# Reading a nanobody interface on a ParB-like nuclease domain

The surface this nanobody covers, on a ParB-like nuclease domain-containing protein from Pseudomonadota, mixes hydrophobic side chains with accessible backbone. It takes in a nonpolar stretch of loop, a turn between two strands, one side of a helix, and another loop leading into a strand.

Target sequence: MVSKGSDVTPEIIQKALQGDLAISGQNFVSLSAIQRYVDRLLKGDVAPPIKMVGNVIVDGNHRYIAAKILGRSPEVAPGTLSPSKAGQTKSVSDVKIDLVDWGNR

Starting nanobody (VHH): QVQLQESGGGLVQPGGSLRLSCAASGFTDDNPSLNWVRQAPGEGREWVSSILVRYGSTYYADSVKGRFTIARDNVKNTLYLLMDSLKSDDTAVYYCARIEPGSTTPNSGGVSWGQGTQVTVSS

Numbering runs sequentially along each chain and follows no antibody scheme. None of these binders has been made or assayed, so every structure and binding effect is a prediction. Each design is built on the running best, initially the starting nanobody, and compared with it.

## Pro32Val/Pro106Phe

Binder Pro32, in CDR1, grazes target Gly54, while Pro106, in CDR3, rests against target Gly19 and Leu21. Relative to the running best, Pro32Val/Pro106Phe is predicted to bind better, and both replacements carry forward.

Val32 still only grazes Gly54, and Phe106 keeps Gly19 but leaves Leu21. Binder Pro101 gains target Met52, while binder Thr105 loses its hydrogen bond to target Lys68. These contacts offer no clear explanation, and this design alone cannot apportion the credit.

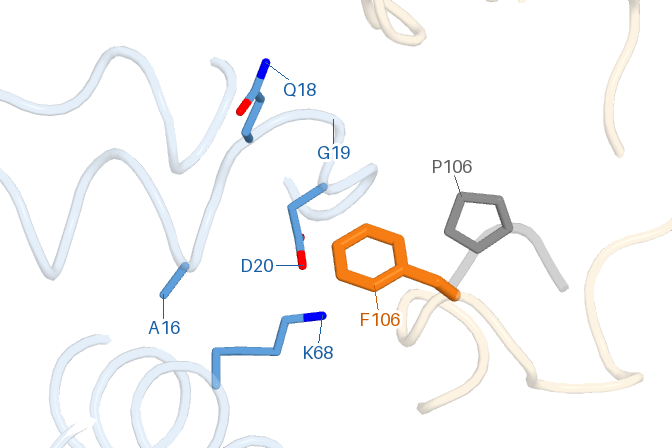
Pro106Phe near target Gly19, Asp20 and Lys68, with the old side chain in gray, the new one in orange and target residues in blue. Here and below, any dashes link polar atoms that lie close in one sampled model; the text counts only contacts that most of the models share.

## Phe106Pro

Binder Phe106, which lies against target Gly19, returns to proline while Val32 stays. The predicted effect on binding is essentially nothing, so the running best keeps phenylalanine.

Pro106 only brushes target Gly19 and Leu21. Since undoing this replacement costs nothing evident, the earlier gain probably comes from Val32, perhaps through the conformation of CDR1.

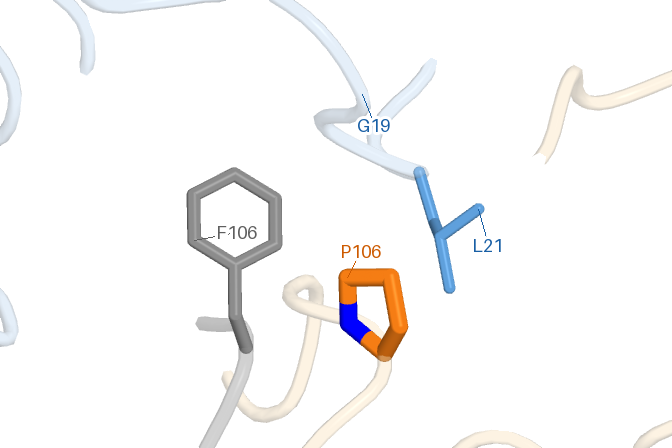
Phe106Pro beside target Gly19 and Leu21.

## Phe106Arg

The same phenylalanine, next to target Gly19, now becomes arginine. With Phe106Arg, the binder ranks above the running best in predicted binding, and Arg106 is kept.

The arginine makes only glancing contact with target Ser73. A largely exposed position may suit a charged side chain better than an aromatic ring, but no new bond accounts for the gain.

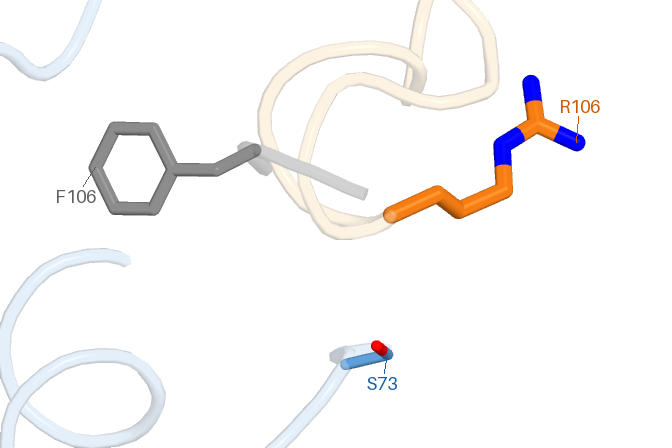
Phe106Arg beside target Ser73.

## Arg106Pro/Gly109Pro

In CDR3, Arg106 skims target Ser73 and Gly109 has no lasting target contact. Relative to the running best, Arg106Pro/Gly109Pro is expected to bind worse.

Pro106 lightly touches target Gly19 and Leu21, Pro109 stays unengaged, and binder Thr105 loses target Pro74. Losing arginine, stiffening the loop, or both could be responsible.

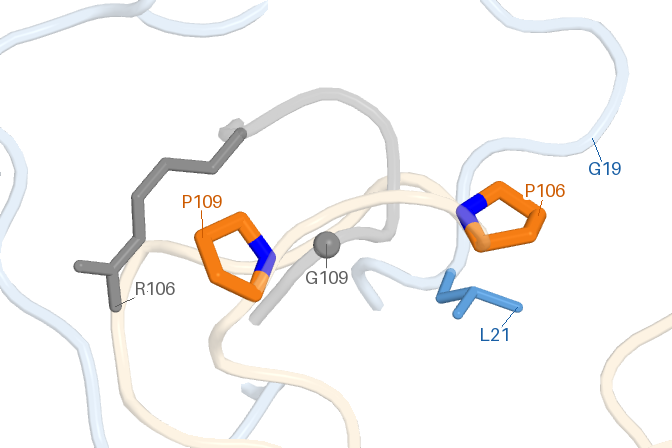
Arg106Pro/Gly109Pro with target Gly19 and Leu21.

## Ile99Val

Binder Ile99, early in CDR3, sits against target Leu21 and Asn55. What Ile99Val does to predicted binding is reduce it.

Valine keeps Asn55 but no longer reaches Leu21. It is just one carbon smaller, which suggests that this extra hydrophobic reach matters.

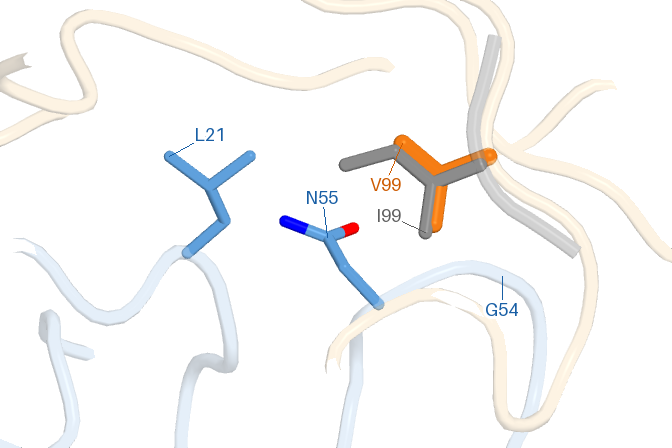
Ile99Val among target Leu21, Gly54 and Asn55.

## Ile99Gln

Glutamine now replaces the isoleucine touching target Leu21 and Asn55. With Ile99Gln, the binder is predicted to rank far below the running best.

Again Asn55 is retained and Leu21 lost. Binder Asn31 and Tyr55 also lose hydrogen bonds to the backbone of target Gly54 and Leu81, respectively. Burying an amide beside a leucine is probably costlier than simply shortening a hydrophobic side chain.

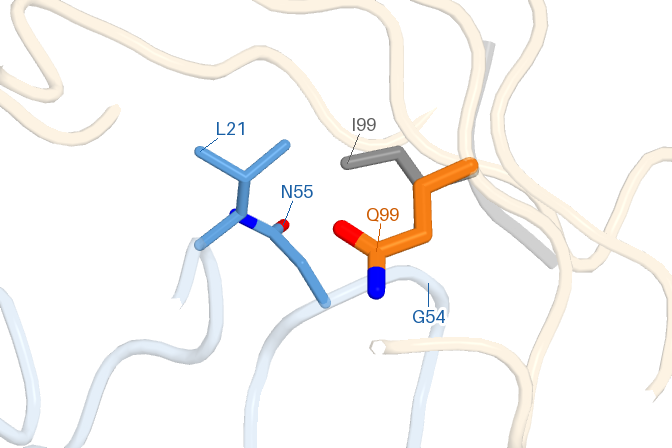
Ile99Gln among target Leu21, Gly54 and Asn55.

## Thr105Pro

Binder Thr105, in CDR3, leans on target Pro74. Relative to the running best, Thr105Pro is predicted to bind about the same, and threonine stays.

Pro105 has no persistent contact, and neighboring Thr104 loses target Leu21, Ala22 and Tyr64, while binder Lys65 gains target Ser91. The contacts do not readily explain why those losses are tolerated.

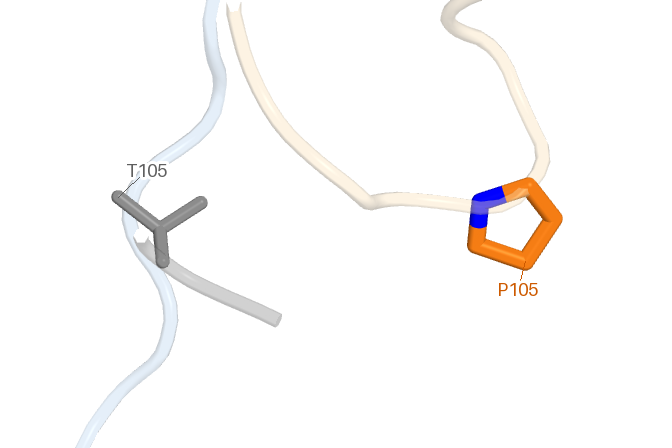
Thr105Pro, with no target residue near enough to draw.

## Thr105Val

The threonine against target Pro74 now trades its hydroxyl for a methyl group. The computed effect of Thr105Val is to improve binding, and it joins Val32 and Arg106 in the running best.

Val105 keeps Pro74 and adds Tyr64 and Lys68 on the target helix. Those rings and the hydrocarbon stem of lysine plausibly favor a nonpolar side chain of threonine's shape.

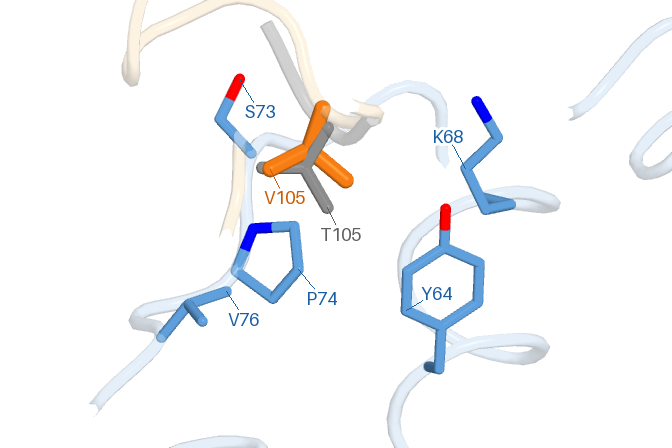
Thr105Val among target Tyr64, Lys68 and Pro74.

## Tyr55Trp/Thr58Tyr

In CDR2, Tyr55 contacts target Val53, Thr80, Leu81 and Ala86 and hydrogen-bonds to the backbone of Leu81 and Gly87. Binder Thr58 pairs its backbone with target Gln88 and Lys90 and hydrogen-bonds to Thr89. With Tyr55Trp/Thr58Tyr, predicted binding falls far below the running best.

Trp55 retains Val53, Thr80 and Leu81 but none of the hydrogen bonds, and Tyr58 disengages. The bulkier pair probably disrupts the strand-like pairing with the target, though neither can be blamed alone.

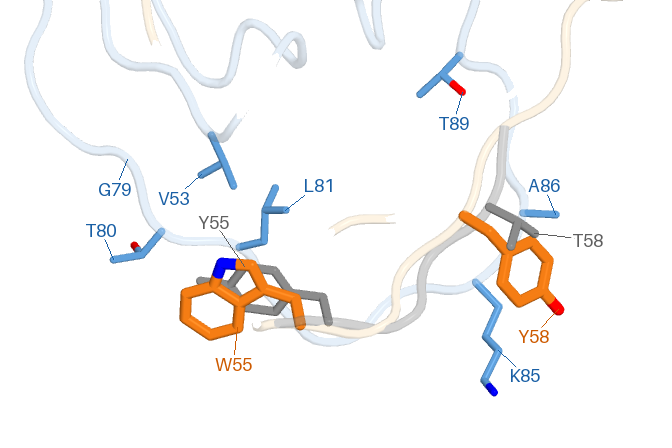
Tyr55Trp/Thr58Tyr with target Val53, Thr80, Leu81, Ala86 and Thr89.

## Thr104Arg

Binder Thr104, in CDR3, nestles against target Leu21 and Ala22 and hydrogen-bonds to Tyr64. Relative to the running best, Thr104Arg is predicted to bind far worse.

Arg104 holds none of these contacts and finds no stable alternative. A long, charged side chain seems a poor fit for a site that accommodates threonine's methyl and hydroxyl.

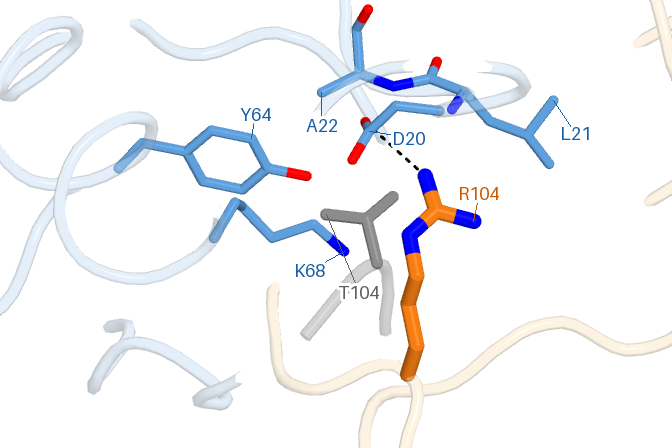
Thr104Arg near target Leu21, Ala22, Tyr64 and Lys68.

## Ile99Leu/Pro101Tyr

In CDR3, Ile99 touches target Leu21 and Asn55, and Pro101 touches target Met52 and Pro78. Together, the replacements are expected to reduce binding.

Leu99 keeps its partners, and Tyr101 adds target Val53, Val76 and Ala77. However, binder Asn31 loses its backbone hydrogen bond with target Gly54. The larger ring may gain contact at its neighbors' expense, although leucine's different branching could also contribute.

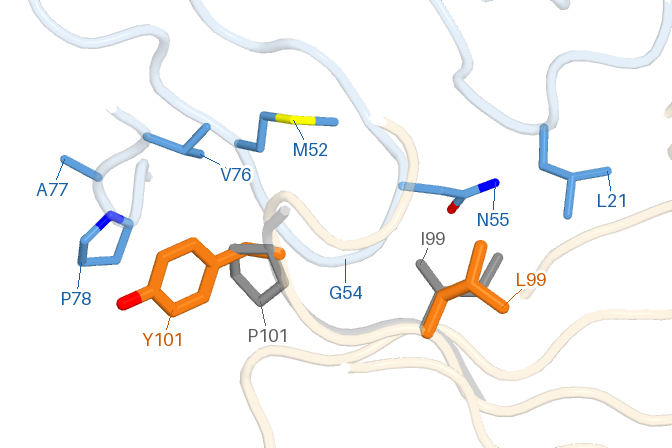
Ile99Leu/Pro101Tyr with target Leu21, Met52, Asn55, Val76 and Pro78.

## Gly102Arg

Binder Gly102, in CDR3, lies just within reach of target Met52, Gly54 and Val76. With Gly102Arg, the binder ranks below the running best in modelled binding.

Arg102 merely brushes Val76, and binder Leu52 loses target Leu81. Glycine's small size or backbone freedom may help the loop settle here.

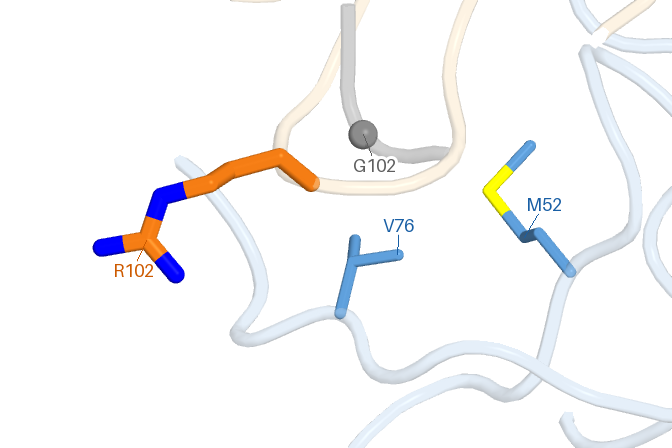
Gly102Arg beside target Met52 and Val76.

## Ser57Trp

Binder Ser57, in CDR2, hydrogen-bonds to the backbone of target Lys85 and Gly87. Relative to the running best, Ser57Trp is predicted to bind about the same, so serine stays.

Tryptophan gives up those bonds and lies across target Leu81, Ser82, Pro83 and Ala86. The added packing appears to offset the lost polar contacts.

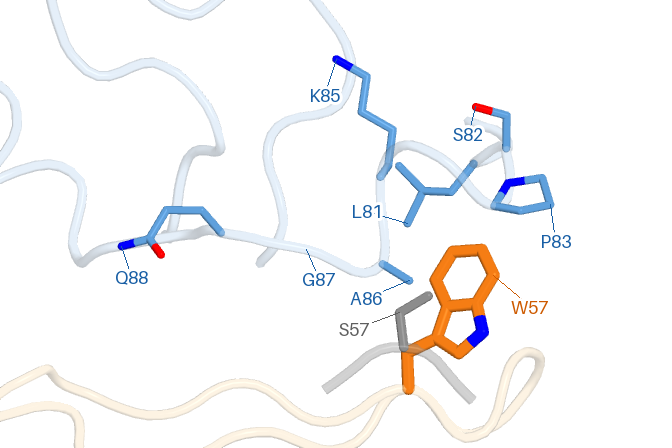
Ser57Trp along the target segment from Leu81 to Gln88.

## Ser50Gln/Tyr55Ile

In CDR2, Ser50 hydrogen-bonds to target Asn55, while Tyr55 engages target Val53 and the stretch from Thr80 to Gly87. The predicted effect of Ser50Gln/Tyr55Ile is a large reduction in binding.

The variant cannot be placed reliably on the target, so its contacts are unknown. Crowding at target Asn55 and loss of the aromatic ring are both plausible causes.

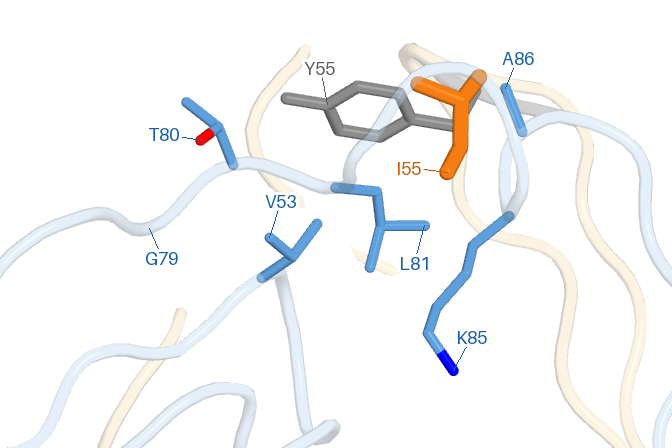
Tyr55Ile laid onto the running best's pose, near target Val53, Thr80, Leu81 and Ala86.

## Pro101Ser

The ring of binder Pro101 rests on target Met52 and Pro78. With Pro101Ser, the binder is expected to rank below the running best.

Ser101 hydrogen-bonds to the backbone of target Met52 and Gly54 and touches Val53 and Pro78. Meanwhile, binder Asn31 and Thr104 lose their bonds to target Gly54 and Tyr64. The new bonds may not repay the cost of a looser, rearranged loop.

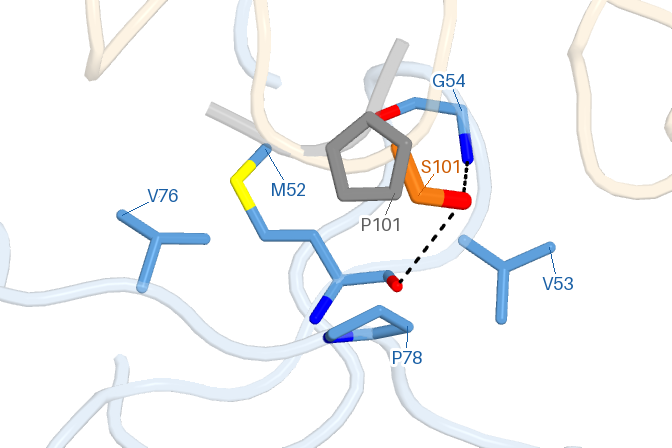
Pro101Ser among target Met52, Val53, Gly54 and Pro78.

## Ile99Pro

Proline takes the place of binder Ile99, against target Leu21 and Asn55. Relative to the running best, Ile99Pro is predicted to bind far worse.

No trustworthy bound arrangement emerges. Proline lacks both isoleucine's reach and a backbone NH, so it may distort the base of CDR3 as well as shorten the side chain.

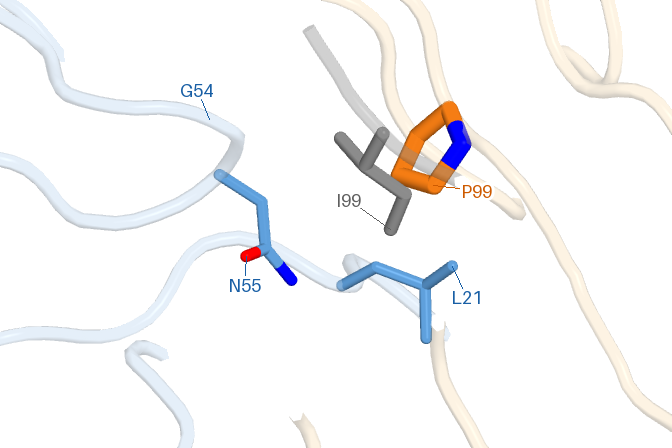
Ile99Pro with target Leu21, Gly54 and Asn55.

## Tyr55Leu

Binder Tyr55, which spans target Val53, Thr80, Leu81 and Ala86 and bonds to the nearby backbone, is now replaced on its own. What Tyr55Leu does to computed binding is weaken it.

Leucine keeps only Leu81 and forms no hydrogen bond to the target. Hydrophobicity alone apparently cannot stand in for tyrosine's broad ring and hydroxyl.

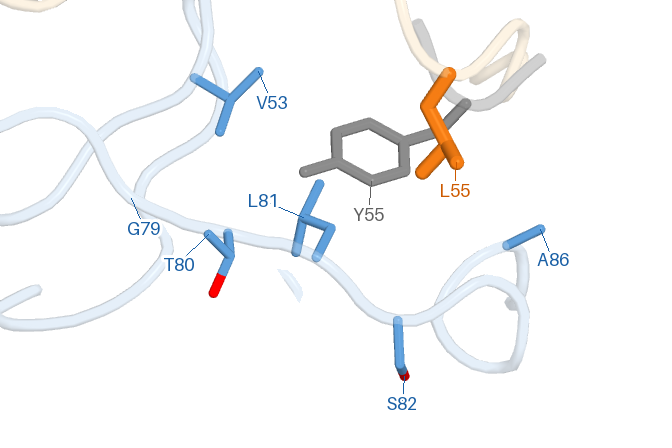
Tyr55Leu near target Val53, Thr80, Leu81 and Ala86.

## Asn35Gln/Gly56Thr

Asn35, in CDR1, hydrogen-bonds to target Asn55, and Gly56, in CDR2, grazes target Gly87. With Asn35Gln/Gly56Thr, predicted binding ranks far below the running best.

The bound pose is too uncertain to read. A longer amide might upset the bonding around target Asn55, or threonine might strain the CDR2 turn.

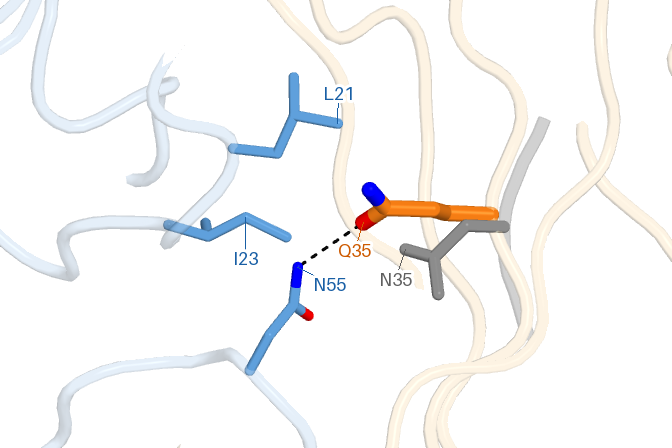
Asn35Gln with target Leu21, Ile23 and Asn55.

## Arg106Ile

Binder Arg106 has only its light contact with target Ser73. Relative to the running best, Arg106Ile is expected to bind worse.

Isoleucine touches Ser73 just as lightly, while binder Tyr55 loses target Ala86 and its backbone bond with Gly87. Local contacts do not explain the result, though it fits the idea that position 106 favors a water-friendly side chain.

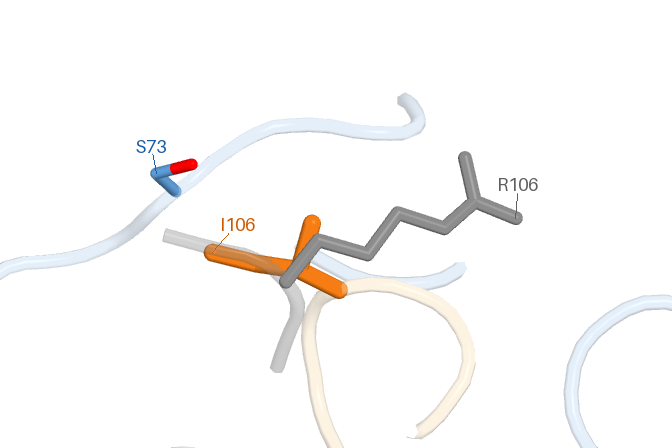
Arg106Ile beside target Ser73.

## Pro32Val/Thr105Val/Pro106Arg

The best design overall carries these three replacements. It is predicted to bind far better than the starting nanobody, and its interface is modelled with confidence.

Final sequence: QVQLQESGGGLVQPGGSLRLSCAASGFTDDNVSLNWVRQAPGEGREWVSSILVRYGSTYYADSVKGRFTIARDNVKNTLYLLMDSLKSDDTAVYYCARIEPGSTVRNSGGVSWGQGTQVTVSS

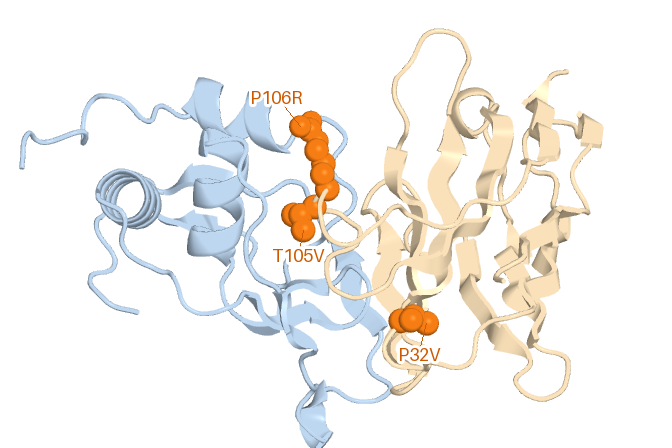
The whole final complex, with the target in pale blue, the binder in pale orange, and the side chains of Val32, Val105 and Arg106 as orange spheres.

## What this target wants from a binder

The predictions favor short polar side chains around target Asn55, supplied by binder Ser33, Asn35 and Ser50, and hydrophobic cover for target Leu21 from binder Val37, Ile99 and Trp113. At position 99, isoleucine outranks valine and far outranks glutamine and proline.

In CDR2, they favor Tyr55, which combines packing and hydrogen bonding around target Leu81. Binder Thr58, with framework Tyr60 and Asp62, pairs backbone to backbone along target Gln88 to Val92. Binder position 57 is more permissive, accepting serine or tryptophan.

In CDR3, the preference is for compact residues: Pro101 against target Met52 and Pro78, glycine at 102, Thr104 bonded to target Tyr64, and nonpolar Val105 against the target helix. Binder Arg106 and, by inference, Val32 in CDR1 are also favored despite little direct contact.

The predictions argue against arginine at binder positions 102 and 104, serine at 101 and leucine at 55. Lengthening the partners of target Asn55 or enlarging binder Thr58 also looks risky, although that evidence comes only from paired replacements. Extra contacts at one position do not ensure better predicted binding, so check what the rest of the interface gives up to make them.